Engineer: The target is cytokinin riboside 5'-monophosphate phosphoribohydrolase from Prevotellaceae, possibly just one domain of it.

Target sequence: MNVKSIGVFLSSRQDIAPVYAEAVKALGQWIGQQKLTLVYGGSKAGMMELLAATVKQHGGRVIGVVPDIVRQRGMESPHCDVTIYSADLADRKAIMMREADVLVALPGGVGTLDEMLTAAAADTIGTARQKVYALNINHFWDPLWQVFGQMQREGFLSAATMEWLQRVDTLEELEQKLQSC

Starting minibinder: SEAERRLLAAQTDPRYEVVPTPDGDPLDVTVRLRPDHPLAGYRPPRYFRARLASPDNLDFAEPVFRRHLAYIQS

Analyst: All structures and outcomes here are computed rather than measured, so real binding may differ.

Engineer: Binder strand residue R49 forms a salt bridge with target D68, sits near R71, and meets Y85 through packing and a backbone hydrogen bond. Should I prioritize R49->I?

Analyst: No, predicted binding falls sharply. Isoleucine keeps the Y85 contacts but cannot pair with D68. Losing that bridge probably outweighs both the relief from positive R71 and a new bridge between binder R51 and target E76.

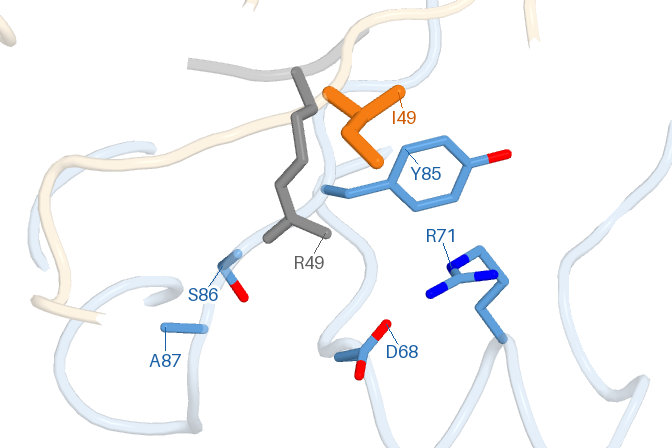
R49->I near target D68, R71 and Y85, with the old side chain gray, the new one orange and target residues blue. Dashes in these pictures mark polar contacts in a single prediction; some don't hold up in repeat predictions, and the text doesn't count them.

Engineer: Binder loop residue L52 only grazes target D81. True or false: L52->I would cost some binding.

Analyst: False, predicted binding is retained. Isoleucine grazes D81 too, so this peripheral spot seems indifferent to the isomer. The starting design remains the incumbent.

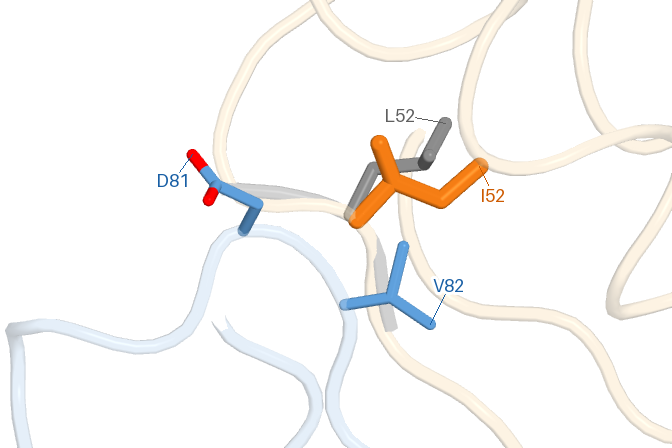
L52->I beside target D81 and V82.

Engineer: Binder strand residue R51 makes a backbone hydrogen bond with target T83 and rests against Y85. Should R51->L go into affinity maturation?

Analyst: No, it seems to undermine binding in the model. Leucine loses both contacts and merely brushes D81. Since even the backbone bond goes, the substitution may unsettle the strand pairing in this design.

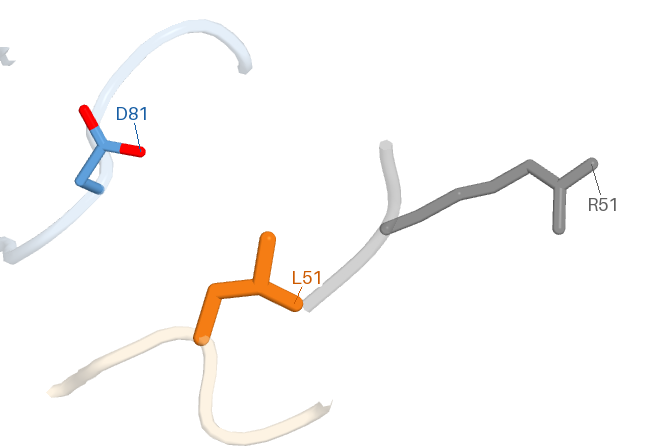
R51->L near target D81, with the old binder laid onto the new pose.

Engineer: Binder helix residue Y71 leans on target R98. Where does Y71->H land relative to the incumbent?

Analyst: On par in the predictions, so it isn't adopted. Histidine still lies against R98 and adds a hydrogen bond to it. Another flat ring apparently does the same job.

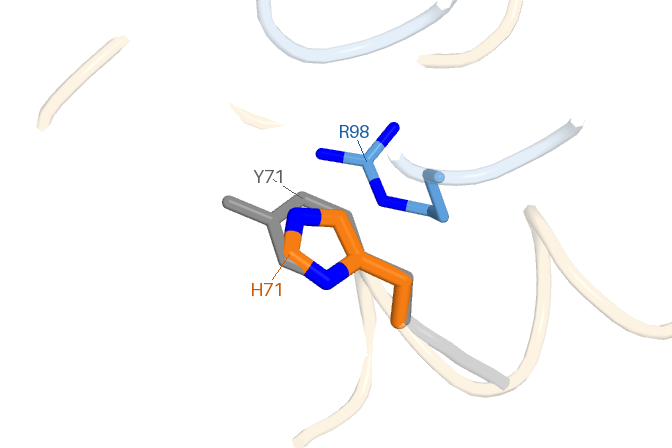
Y71->H beside target R98.

Engineer: The next candidate combines R49->N, A50->V and V64->E. Binder R49 engages target D68 and Y85, neighboring A50 skims T83 to Y85, and helix residue V64 contacts I63. In which direction do they push binding?

Analyst: Steeply downward, by prediction. No reliable bound arrangement emerges, so there are no new contacts to read. Removing the D68 partner or putting charge against hydrophobic I63 could hurt, but the effects can't be separated.

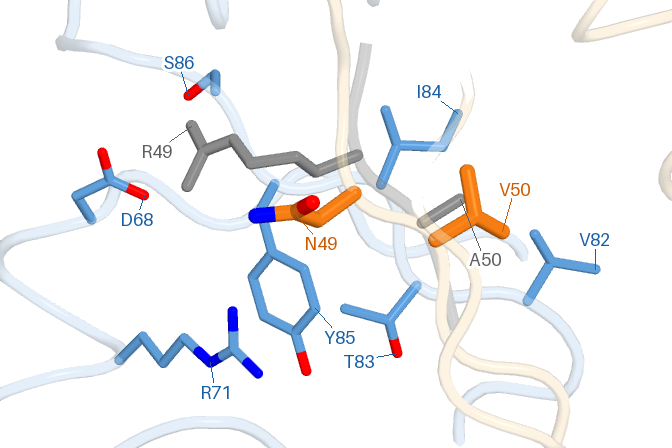
R49->N and A50->V near target D68, R71 and V82 through S86.

Engineer: Binder helix residue N57 sits against target D81. Should I prioritize N57->K?

Analyst: No particular reason, as predicted binding is essentially unchanged. Lysine forms a salt bridge with D81 but approaches the target's positive K56 and R61. Attraction and repulsion may cancel.

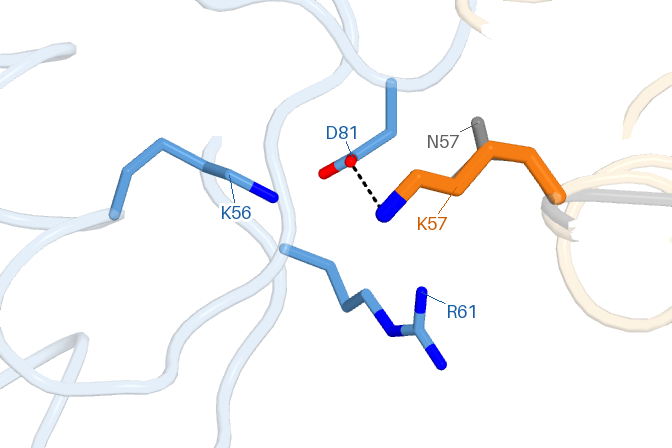
N57->K among target K56, R61 and D81.

Engineer: Back to binder Y71, which lies against target R98. True or false: Y71->E would cost some binding.

Analyst: True, the model expects a loss. Glutamate touches R98 but forms no salt bridge despite the opposite charge. Given the histidine result, a ring seems to matter more here than charge.

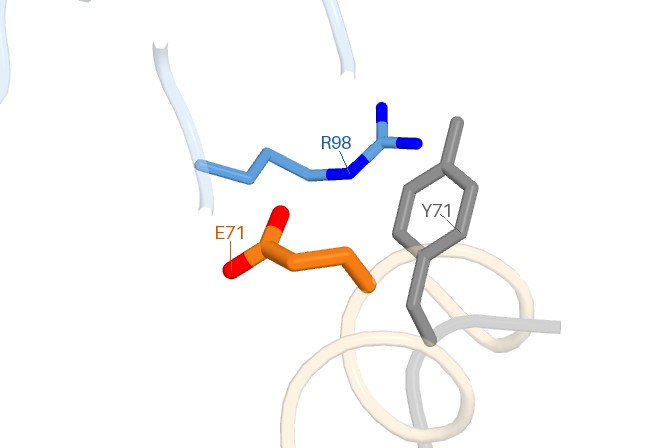
Y71->E beside target R98.

Engineer: Binder helix residue R67 has a salt bridge with target E99. Should R67->Y go into affinity maturation?

Analyst: No, it appears to weaken predicted binding. Tyrosine settles against R98 instead, which probably can't repay the lost charge pair.

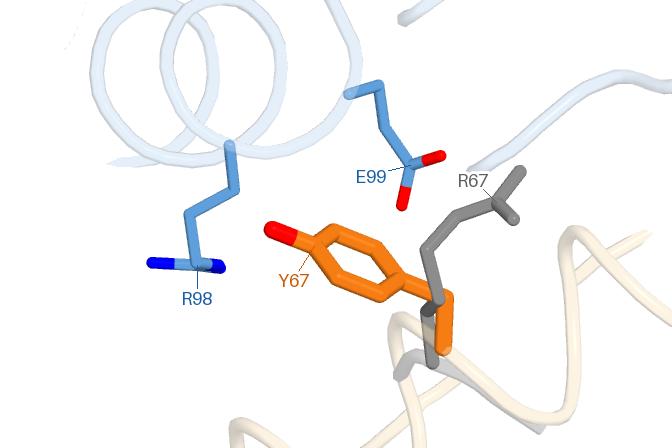
R67->Y near target R98 and E99.

Engineer: Binder strand residue D28 forms a salt bridge with target R71. Where does D28->E land?

Analyst: Level with the incumbent, as modelled. The longer acid keeps the bridge, suggesting some freedom in length, and binder Y71 gains a hydrogen bond to target R98. We still have the starting design.

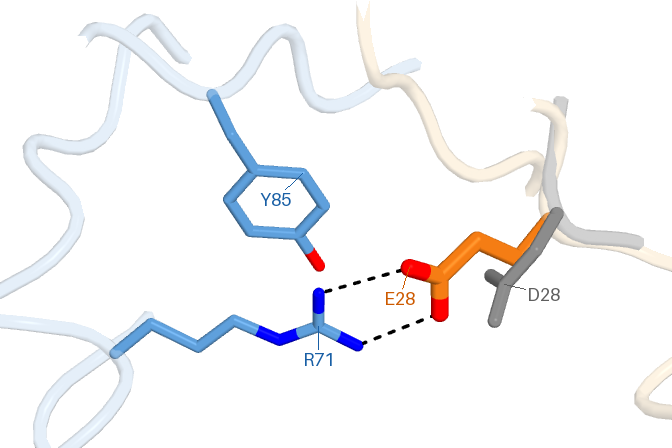
D28->E near target R71 and Y85.

Engineer: Binder loop residue R43 has no lasting contact with the target. In which direction does R43->L push binding?

Analyst: Strongly upward in the predictions, and this candidate becomes the incumbent. Leucine makes no consistent contact either, so direct interactions don't explain the gain. An effect on the loop's shape is possible.

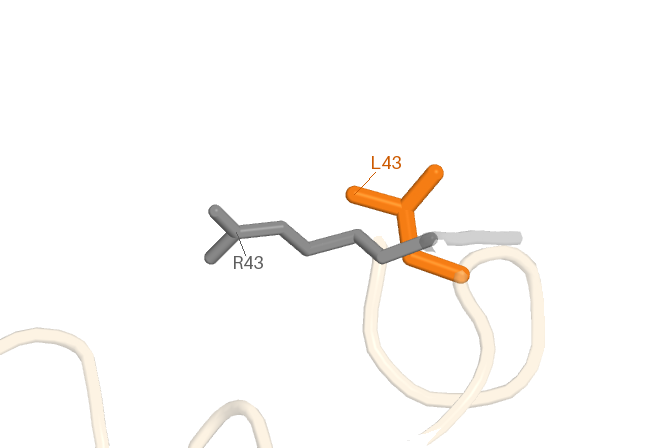
R43->L, with no target residue close enough to draw.

Engineer: With L43 in place, binder helix residue P63 has no regular target partner. Should I prioritize P63->A?

Analyst: No, predicted binding falls. Alanine has no partner either, so contacts offer no explanation. Proline may help set the geometry of the binding helix.

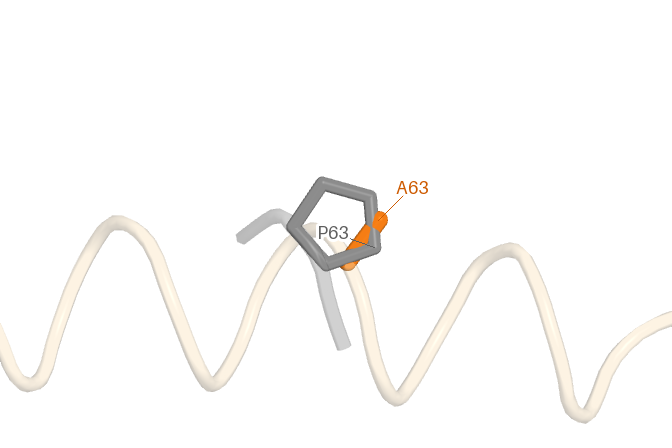
P63->A, with no target residue within drawing range.

Engineer: In the incumbent, binder N57 only brushes target R61 and D81. True or false: N57->D would cost some binding.

Analyst: True, and the predicted loss is large. Aspartate bridges to R61 but sits near negative D81. Binder Y71 also loses its hydrogen bond to target D91 and its contact with I95, although binder H68 gains a hydrogen bond to E99. Repulsion from D81 may disturb how the whole helix sits.

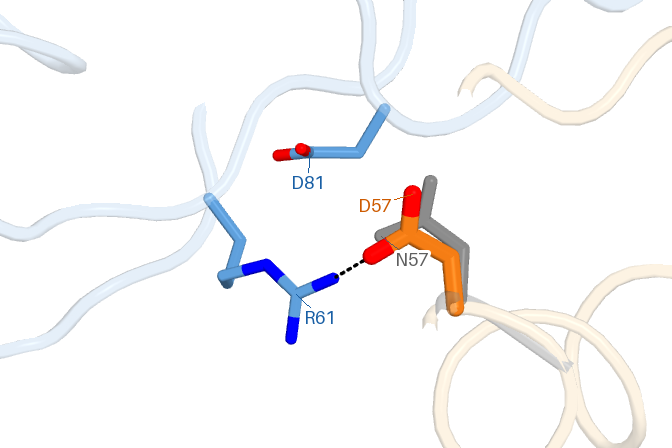
N57->D near target R61 and D81.

Engineer: Consider N57->R, F60->E and V64->Y, all on that helix. N57 skims target R61 and D81, F60 covers T37, R61, I63, D81 and V82, and V64 nestles against I63, V82 and I84. Should these go into affinity maturation?

Analyst: No, together they seem to undermine modelled binding badly. The binder shifts, and its Y71 leaves D91 and I95. R57 bridges to D81 but nears K56 and R61, E60 retains only R61, now with a salt bridge, and Y64 retains only I63. Lost hydrophobic coverage is a plausible cause, though no single substitution can be blamed.

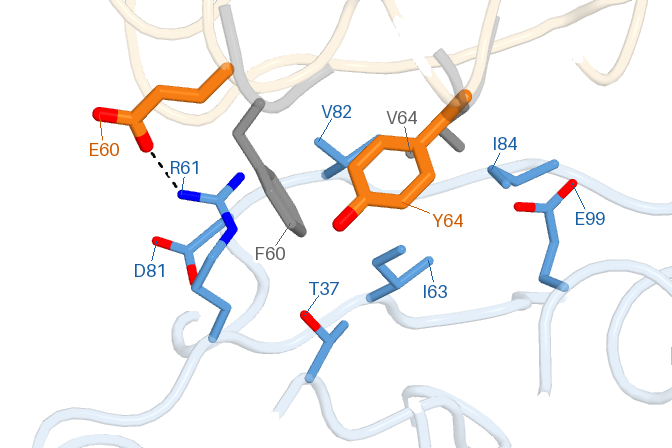
F60->E and V64->Y near target R61, I63, V82 and I84.

Engineer: Another candidate has P26->F, P44->R and H68->F. Binder P26, in a strand, and P44, in a loop, make no sustained target contact, while helix residue H68 touches target I84. Where does it land?

Analyst: Above the incumbent in the predictions, so all three are carried forward. F26 grazes target C80, R44 grazes A87, and F68 rests on I84. Binder R46 also gains a hydrogen bond to the backbone of target Y85. Phenylalanine plausibly suits nonpolar I84 better than histidine, but the credit belongs to the set.

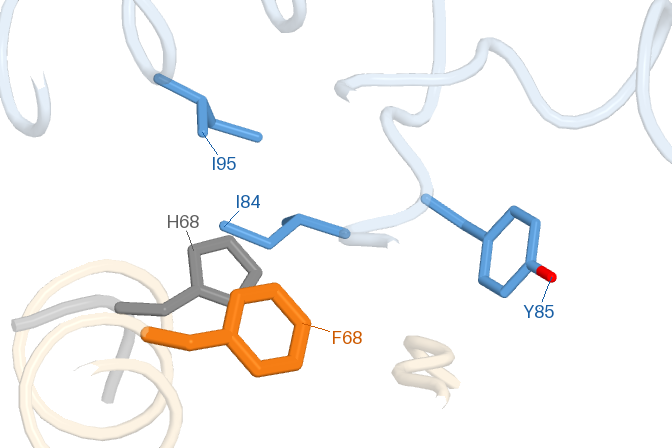
H68->F near target I84, Y85 and I95.

Engineer: Now take F26->L, Y47->R and R51->L. Binder F26 brushes target C80. Strand residue Y47 lies against R71 and Y85, with a backbone bond to Y85. R51 touches D81, pairs with its backbone, and hydrogen-bonds to the backbones of P78 and C80. In which direction do these push binding?

Analyst: Nowhere much, by prediction, so the incumbent stays. L26 loses C80, R47 keeps the tyrosine's contacts despite the like charge of R71, and L51 keeps only those with D81. Binder N57 loses a hydrogen bond to R61, and V64 loses V82.

The surviving backbone pairing may explain the tolerance. R51->L hurt earlier, but there it lost its backbone bond, and here the other substitutions could also mask a cost.

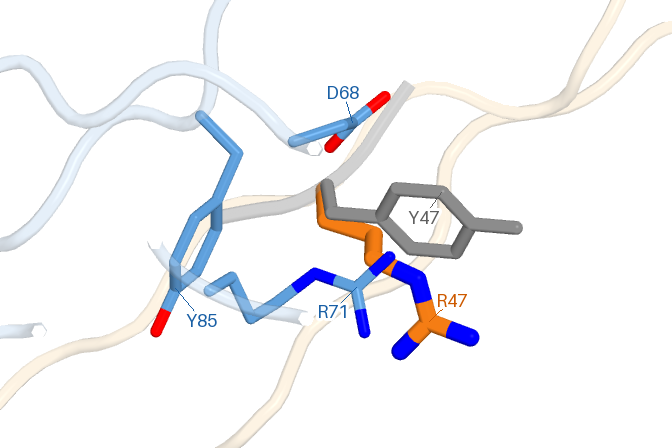
Y47->R near target D68, R71 and Y85.

Engineer: Which design is best overall?

Analyst: The one carrying P26->F, R43->L, P44->R and H68->F. It is predicted to bind far better than the start, with a confidently modelled interface.

Its sequence: SEAERRLLAAQTDPRYEVVPTPDGDFLDVTVRLRPDHPLAGYLRPRYFRARLASPDNLDFAEPVFRRFLAYIQS

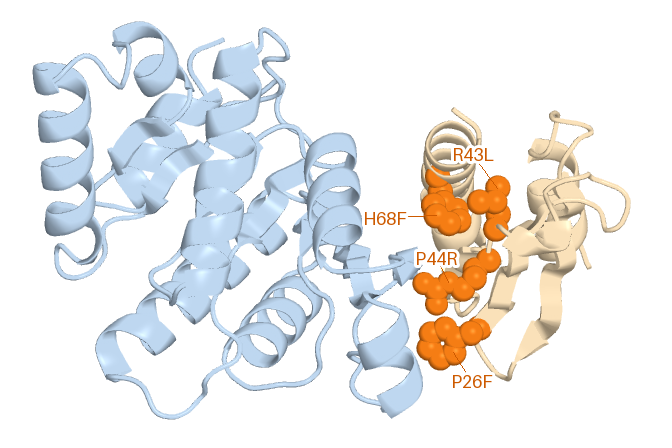
The final complex, with the target pale blue, the binder pale orange and side chains that differ from the start as orange spheres.

Engineer: What does this target want from a binder?

Analyst: The predictions favor a strand paired along target D81 to Y85, with a helix covering the adjacent hydrophobic patch. Binder Y47, R49 and R51 make backbone bonds to target Y85, T83 and D81 respectively, a register two residues shifted from the start. That pairing seems to allow some side-chain variation, though arginine is the safest choice at 49.

For the patch around target I63, V82 and I84, the favored design uses nonpolar binder residues F48, F60, V64 and F68. Around it, binder R46 pairs with target D91 and R67 with E99, while position 71 appears to prefer a ring against R98. Away from the interface, the predictions favor keeping L43 and P63.

They argue against acids at binder positions 57 and 71 and against giving up the R67 bridge. Less certainly, they discourage charge at 60 or 64. A new salt bridge alone is no expected gain where the target places opposite charges side by side, as with R61 and D81.